Single swaps in a nanobody against a CobQ/CobB/MinD/ParA domain protein

The target is a CobQ/CobB/MinD/ParA nucleotide binding domain-containing protein from Pseudomonadales.

Target sequence: MIRILCTSTKGGVGKSTIAQQVATTYLLDREGTGTLIELDDQNVDSRWMNSSKIESRQIIVDGDAGFAVLDLFEEFAGKSFVLDIGNQTAEAALAAMGRNGLLGRFDLILVPVKDVGQDVENAKRTINKIREDEPSAKIVLVLNGLSRKTQDPNDRRIRALYGDVFDLGEDLDVPVLIMPGVEGYGLSRNFGKTLPEIADGADDLIAQLREKSLTLDRKGNGKEARRCMVLVEVVAIAKEASTWIKQLHGKFDELRGADQEAA

Starting nanobody, numbered sequentially rather than by an antibody scheme: EVQLQESGGGLVQAGGSLRLSCAASGSDFSKYVMGWYRQAPGKQREVVAVILRKGGAYYVDSVKGRFTISRDNAKNTVYLQMNSLKPEDTAVYYCNVQEGLGGYLNEWGKGTLVTVSS

Co-folded model of the target and the binder:
């Protein structure tokens, strides 16, 4: 059983993208199925993710966020899930989980950040609050959406631009993981699949799309032929993103101790 | 390889105090996040206190203000000072070490019994 919390009290850090593309696909890859619960996140529609293998639920809070969290844990008792909490609800939901000892039921708590300054201060407050209520919480900072295409935490440019994030991790003993920016996240909705799912079997799909494009061009259907070639580019984006996501999945295994339990 | 040995457990009356110690061997203690956990009969192991490499300390609500975690890196030792003990504090207490930055070291001591009588 694997449970992951994605939380931020500040919008614009890519929390829902990390929940959808990284955390939910981790559950899918390790357990064969994935469940994503989006609590009061009206700006994000994850229903496109629903399949025979992924359940995506959106829960709108009408009233007290604390009771909504309690109801959620009752409904999903004994089940693996990713919980993604809307930024306006996060403070109340975290407080309720802390009061009820529910923060200890997560294997990992992901705190995305995108910039220095305000994002770092918000993350610091979030980490300290979680630890005040659950001292053993396994918290991970996810530095998200970088223009530089690397996951090396020792990259000199990343250290120069984002040093305060790494300093926070060092000061609070919180690992910092890097997710480079991916411009193609929105295309997952058109495929009804996450980027790792698209990347699975990508070589066969690219070959099929190229052959279909050639056939459509020979029939004089240039618009649809071009559409196939655009989809080839999307699949290529998905392959690159999947490589980075899979590296994060490997780090999640290490941080939650999955390999030690298998022994 | 890190090996952990707890000491300082025993029988104490409610309202009394105990100090638990955990000595680590085989590695530089300053690299680790340390913790105290406890397991009462028939219950799951629960966190009591955690101390970060730089000394930040966190406590479960039921022990805040009564228990103090500290570390002595020169002696490779972590301590738990337990004051105002209550019968519900009765448990086997375990020392834990973990790597704080991206490692998967997670080692446990053998435990020391604390009994708090009414």

All structures and binding effects here are computed predictions, and experiments might show something different.

1. What happens when the binder's CDR3 takes a larger aromatic ring, with the swap Tyr104→Trp? Result: The prediction is about level, and the starting design remains the incumbent, the best so far. Both rings rest against the target's Glu254. With tryptophan, the backbone hydrogen bond to target Gln260 disappears, as does the contact between binder Leu52 and target Arg131. The larger ring finds no new partner, and the losses seem to cost little.

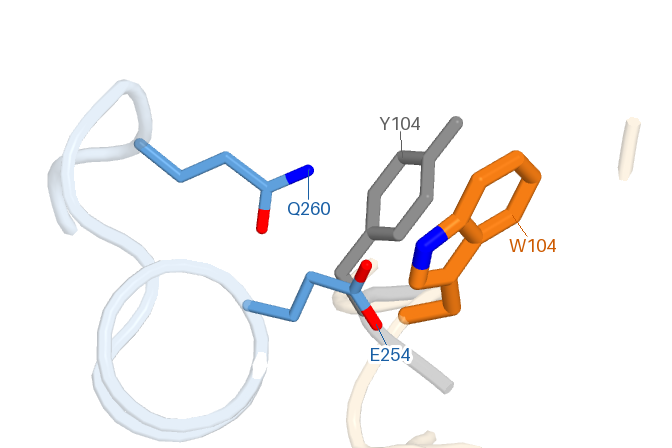
Tyr104→Trp beside target Glu254 and Gln260, with the old side chain in gray, the new one in orange and target residues in blue. These views use one predicted model apiece and draw its polar contacts as dashes; only those that persist from model to model count as bonds in the text.

2. How does the binder fare with Tyr58→Phe, which removes a hydroxyl from CDR2? Result: It comes out far behind in the prediction. Tyr58 hydrogen-bonds to the target's Asn128 and lies against its Arg131, Glu132 and Pro135, whereas the variant cannot be placed reliably on the target. Since phenylalanine keeps the ring, the hydroxyl and its hydrogen bond are probably what it lacks.

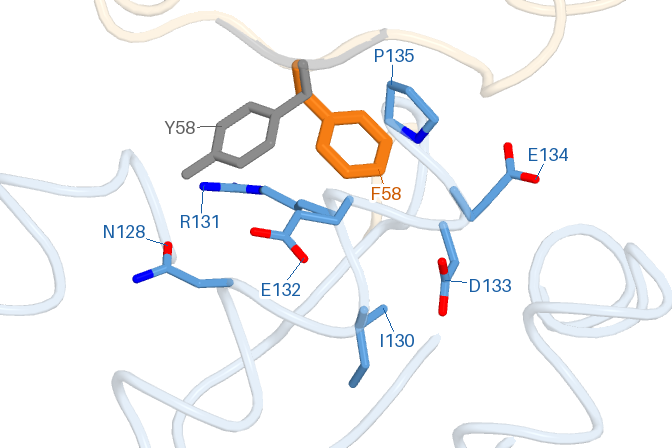
Tyr58→Phe laid onto the earlier design's pose, near target residues including Asn128, Arg131, Glu132 and Pro135.

3. What does one more carbon do in CDR1, with Val33→Ile? Result: The swap is expected to hurt badly. Valine sits against the target's Asp173, and with isoleucine no dependable binding arrangement emerges. There may be little room to enlarge a branched, nonpolar side chain beside this acid, though there are no new contacts to confirm that.

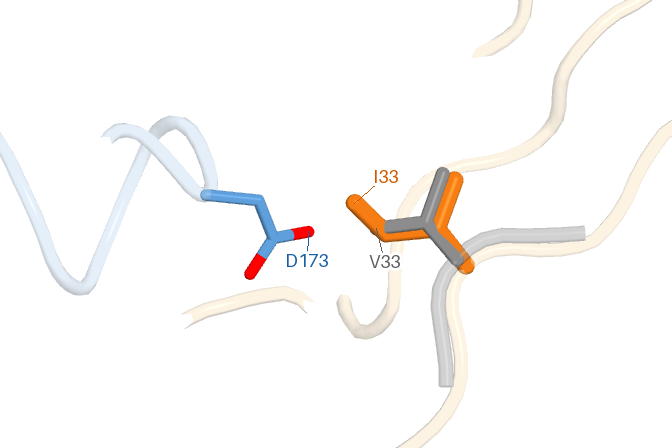
Val33→Ile beside the target's Asp173.

4. Does lengthening a CDR3 amide, Asn106→Gln, change the prediction? Result: The modelled interface improves, and Gln106 joins the incumbent. Either residue only grazes the target's Gln260, while elsewhere binder Leu101 loses its contact with target Glu170. These contacts do not explain the gain.

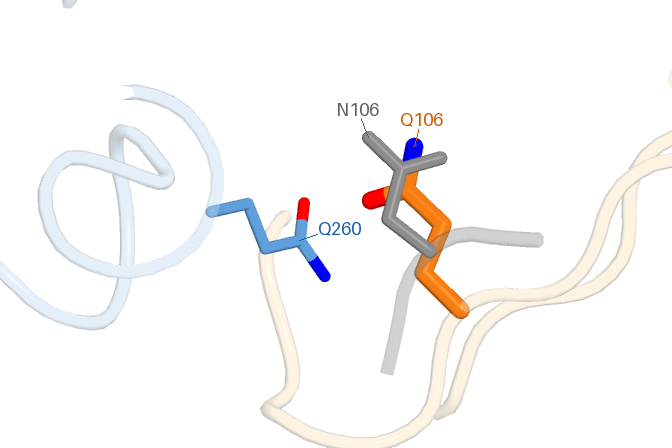
Asn106→Gln near the target's Gln260.

5. What follows from putting an aromatic ring into CDR2 with Leu52→Phe? Result: The modelled interface deteriorates sharply. Leu52 nestles against the target's Arg131, Leu172 and Asp173, but the variant's position on the target is uncertain. Both side chains are hydrophobic, so shape is the likelier problem: a broad, rigid ring may not fit where leucine does.

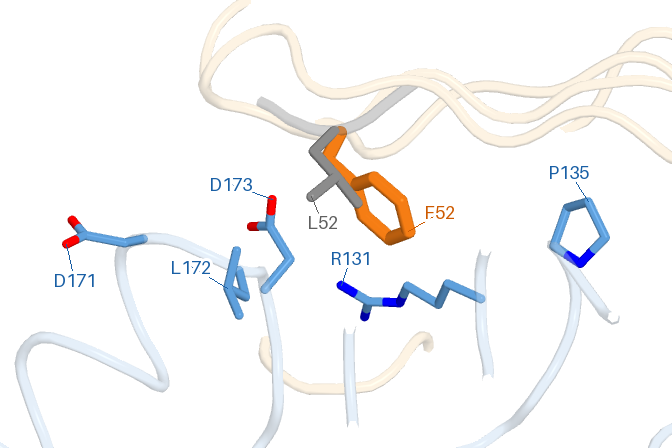
Leu52→Phe laid onto the earlier design's pose, with target Arg131, Pro135, Asp171, Leu172 and Asp173.

6. How does a long, positive side chain fare in CDR1, with Val33→Arg? Result: It is expected to enhance affinity and is carried forward. Where valine simply touched the target's Asp173, arginine hydrogen-bonds to that residue's backbone. Binder Leu101 also gains contact with target Glu170 and Asp173, and binder Tyr104 with target Lys138. These gains apparently outweigh the nearby like charge of target Arg131. Set beside isoleucine, arginine suggests that a larger residue can work here if it is flexible and offers a hydrogen bond.

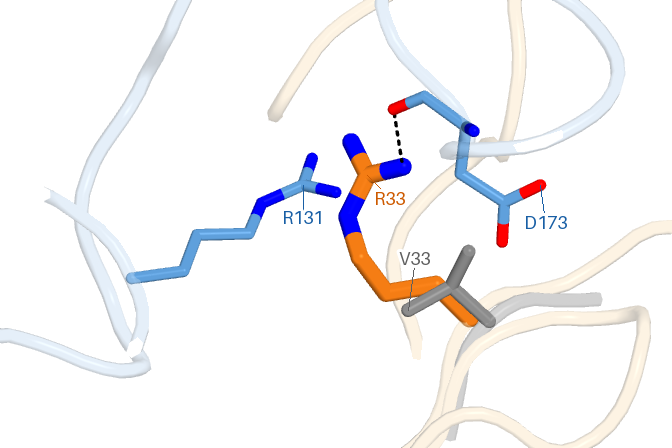
Val33→Arg with the target's Arg131 and Asp173.

7. What comes of exchanging one positive residue for another in CDR2, with Arg53→Lys? Result: The variant falls far behind the incumbent in the prediction. Arg53 forms salt bridges with the target's Glu170 and Asp173 and hydrogen-bonds to the backbone of Glu170. It also leans against Asp173 and bonds to it through its own backbone. The lysine variant has no trustworthy placement. Charge alone seems insufficient, perhaps because arginine's broad guanidinium group can engage several partners more readily than lysine's amine.

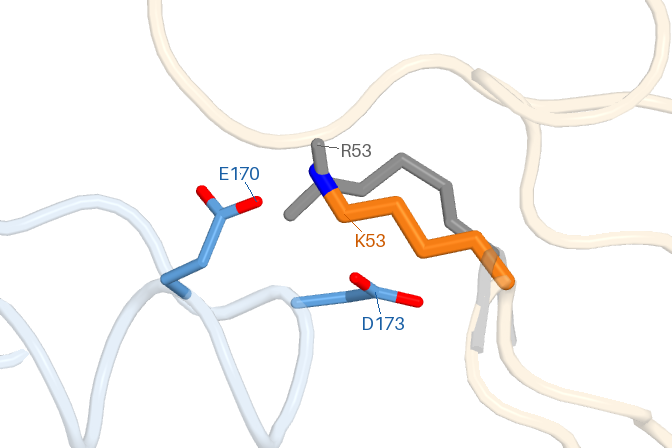
Arg53→Lys beside the target's Glu170 and Asp173.

8. Does it matter where a CDR2 side chain branches, as in Leu52→Ile? Result: The swap is expected to reduce affinity. Leucine in the incumbent touches the target's Leu172 and Asp173, and isoleucine does the same. Farther away, however, binder Tyr104 loses a backbone-to-backbone hydrogen bond that it now makes with target Leu255. Branching nearer the backbone may subtly alter how the binder sits. Together with phenylalanine, this points to a preference for leucine's shape.

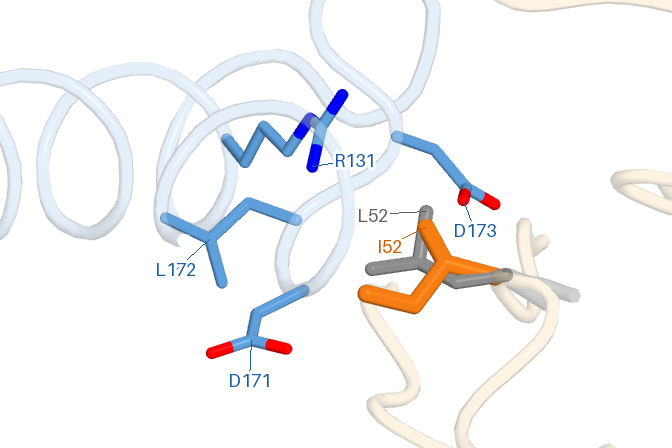
Leu52→Ile among the target's Arg131, Asp171, Leu172 and Asp173.

9. What if a CDR2 ring becomes a flexible chain, with Tyr59→Met? Result: The modelled interface deteriorates. Both residues only brush the target's Glu132 and Pro135, so the effect looks indirect. Binder Asp61 now lies near target Asp133, bringing negative charges together. Binder Tyr104 also loses its hydrogen bond to the backbone of target Ile139 and its packing against target Ile139 and Pro175. Tyr59 may help hold the binder in a suitable shape.

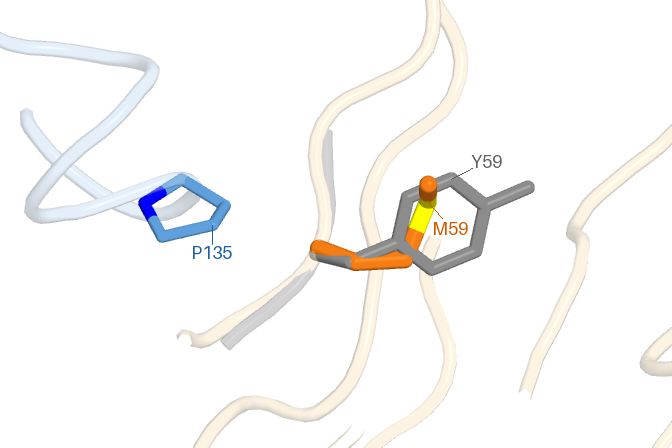
Tyr59→Met near the target's Pro135.

10. How does the incumbent respond to a positive charge in CDR3, with Tyr104→Arg? Result: The variant comes out behind in the prediction. In the incumbent, Tyr104 lies among the target's Lys138, Ile139, Pro175 and Leu255, hydrogen-bonding to the Ile139 backbone and pairing its own backbone with that of Leu255. Arginine instead touches target Glu254, forms a salt bridge with target Asp259 and bonds through its backbone to target Gln260. The new charge pair apparently does not repay leaving the tyrosine's site.

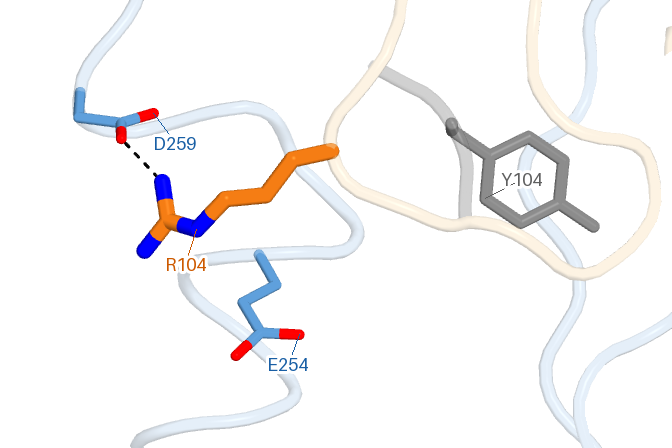
Tyr104→Arg with target Glu254 and Asp259, the old binder laid onto the new pose.

11. What is the effect of giving a CDR3 glycine a side chain, with Gly102→Leu? Result: This is expected to hurt. Leucine, like glycine, makes only glancing contact with the target's Leu255, and binder Tyr104 loses its backbone hydrogen bond to that residue. Glycine allows backbone shapes that other residues resist, and the loop may rely on this freedom to position Tyr104.

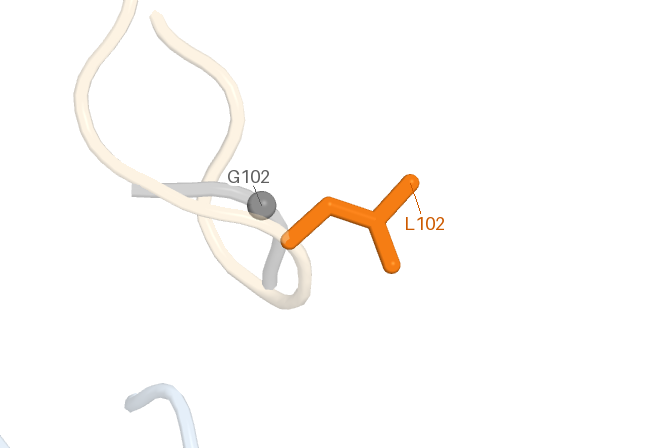
Gly102→Leu, with no target residue close enough to be drawn.

12. Where does a smaller, polar ring in CDR3, Tyr104→His, leave the design? Result: It trails the incumbent in the prediction. Histidine rests against the target's Glu254 and keeps none of tyrosine's contacts with target Lys138, Ile139, Pro175 and Leu255. Binder Arg33 also loses its hydrogen bond to the backbone of target Asp173. The shorter side chain probably cannot both fill the site and reach the backbone of target Ile139.

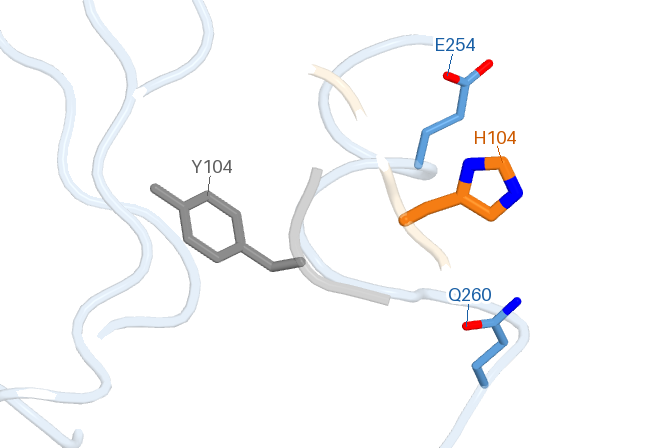
Tyr104→His with target Glu254 and Gln260, the old binder laid onto the new pose.

13. What happens when a hydrophobic CDR3 residue becomes charged, with Leu105→Arg? Result: The variant comes out ahead in the prediction and becomes the incumbent. Arginine keeps leucine's contact with the target's Gln260 and adds a salt bridge to its Asp259. Arginine at binder position 104 reached the same acid, but at the expense of tyrosine's contacts. From position 105 it leaves those intact, which likely explains the difference.

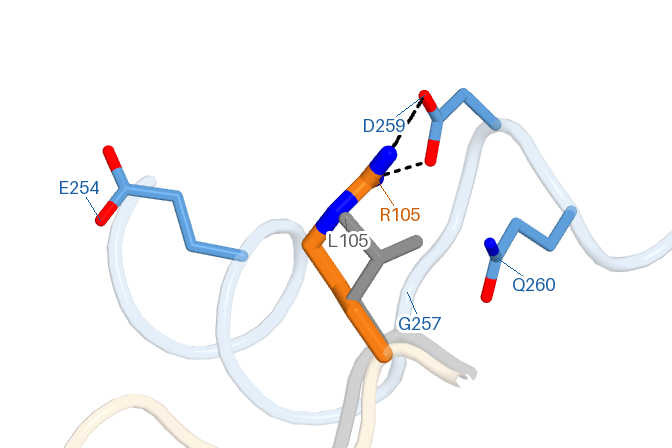
Leu105→Arg beside the target's Glu254, Gly257, Asp259 and Gln260.

14. How does an aliphatic side chain compare with the CDR3 ring, in Tyr104→Leu? Result: Affinity is expected to drop steeply. Tyrosine's packing and its hydrogen bonds to target Ile139 and Leu255 vanish, and leucine finds no lasting contact. Binder Arg105 also loses its salt bridge to target Asp259, and binder Gln106 loses the backbone hydrogen bond it now makes to target Gln260. Hydrophobicity alone appears unable to anchor this stretch of the loop.

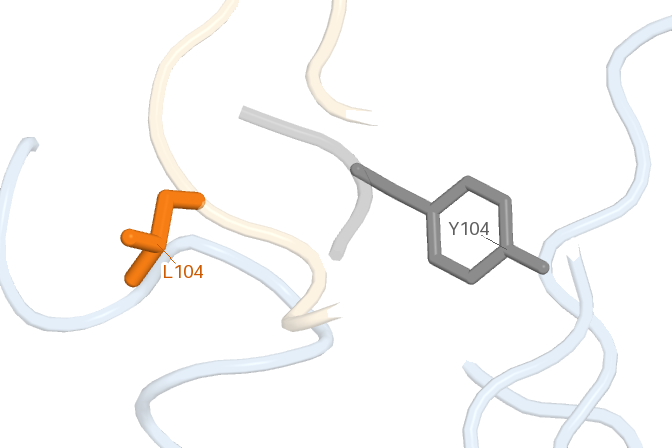
Tyr104→Leu, the old binder laid onto the new pose, with no target residue near enough to be drawn.

15. What does constraining the CDR3 backbone with Tyr104→Pro do? Result: The modelled interface deteriorates greatly. Tyrosine's contacts give way to just a backbone hydrogen bond with the target's Gln260. Binder Arg105 parts from target Asp259 and Gln260, and binder Gln106 loses its backbone bond to the latter. Proline has neither tyrosine's reach nor a backbone NH, and its ring may bend the loop away from these partners.

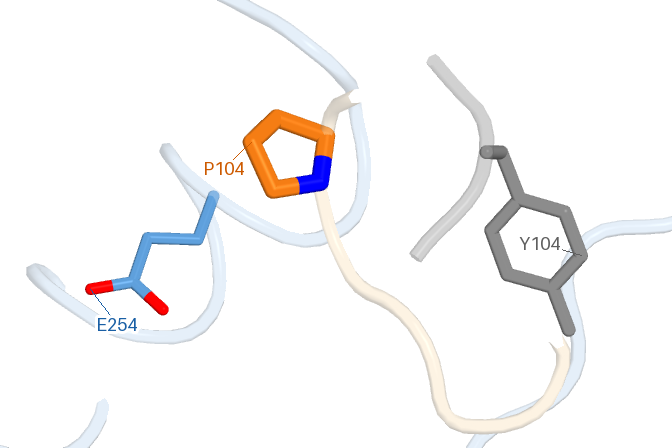
Tyr104→Pro with target Glu254, the old binder laid onto the new pose.

16. How does CDR3 respond to a ring in place of glycine, with Gly103→His? Result: The swap is expected to hurt severely. Gly103 lightly touches the target's Pro175 and Leu255, while histidine holds no consistent contact. So small a loss hardly explains so large an effect. Tight space or a need for glycine's flexibility are possible reasons.

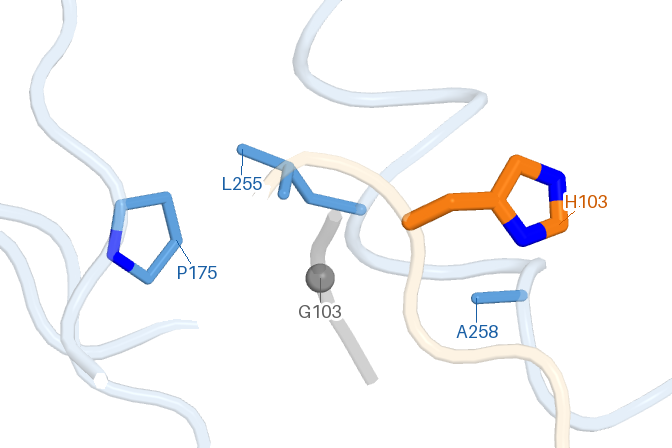
Gly103→His near the target's Pro175, Leu255 and Ala258.

17. What follows when an imidazole replaces an amine in CDR2, with Lys54→His? Result: The design lands far behind in the prediction. Lys54 lies along the target's Asp171 and forms a salt bridge with it, whereas the variant yields no convincing bound structure. Histidine is shorter and mostly uncharged at neutral pH, so it probably cannot maintain that pairing.

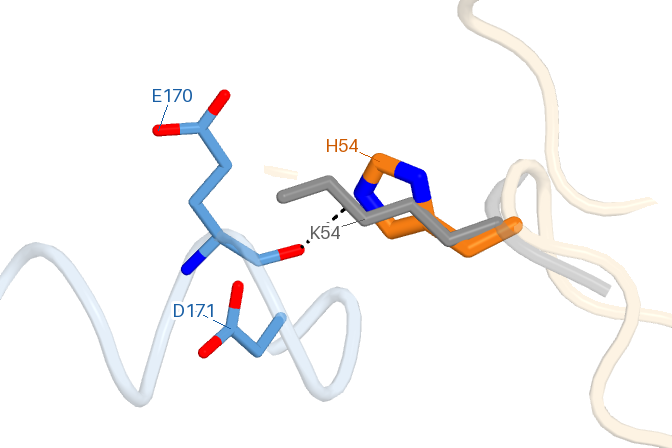
Lys54→His beside the target's Glu170 and Asp171.

The best design overall is the incumbent from trial 13, carrying Val33→Arg, Leu105→Arg and Asn106→Gln. It comes out far ahead of the starting nanobody in the prediction, and its interface is modelled with confidence.

Final sequence: EVQLQESGGGLVQAGGSLRLSCAASGSDFSKYRMGWYRQAPGKQREVVAVILRKGGAYYVDSVKGRFTISRDNAKNTVYLQMNSLKPEDTAVYYCNVQEGLGGYRQEWGKGTLVTVSS

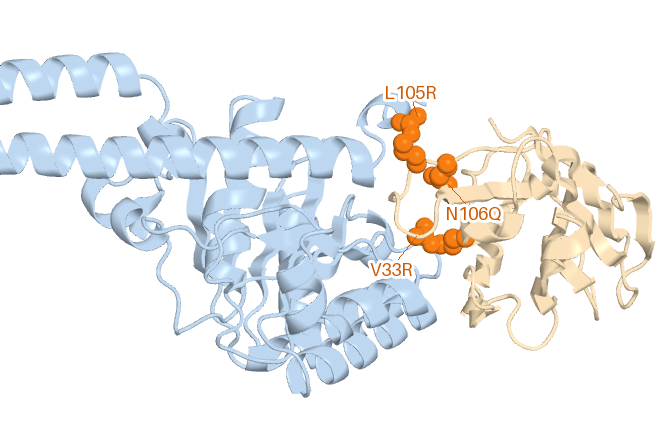
The whole final complex, with the target in pale blue, the binder in pale orange and the side chains that differ from the start as orange spheres.

What does this target want from a binder? The predictions favor long, positive side chains facing its acidic patches. Binder Arg53 and Lys54 pair with the target's Glu170, Asp171 and Asp173, binder Arg33 reaches the backbone of target Asp173, and binder Arg105 pairs with target Asp259.

They also favor tyrosines that combine packing with hydrogen bonding: binder Tyr58 beside target Asn128, and binder Tyr104 among target Lys138, Ile139, Pro175 and Leu255. Leucine suits binder position 52. Binder Tyr59, Gly102, Gly103 and Gln106 are preferred to the alternatives tried, despite limited direct contact. The binder's Tyr37, Val47 and Val50 cover the target loop at Pro135 and Ser136. Binder Lys64 bonds to the backbone of target Glu132, and binder Leu101 touches target Glu170 and Asp173. No trial varies these supporting residues.

The predictions argue against isoleucine at binder position 33, isoleucine or phenylalanine at 52, histidine at 54, and bulk at the glycines 102 and 103. At 104, arginine, histidine, leucine and proline all trail tyrosine, and tryptophan draws level in its only trial, before tyrosine occupies its final site. Even conservative swaps call for care, since Arg53→Lys and Tyr58→Phe are each expected to reduce affinity sharply.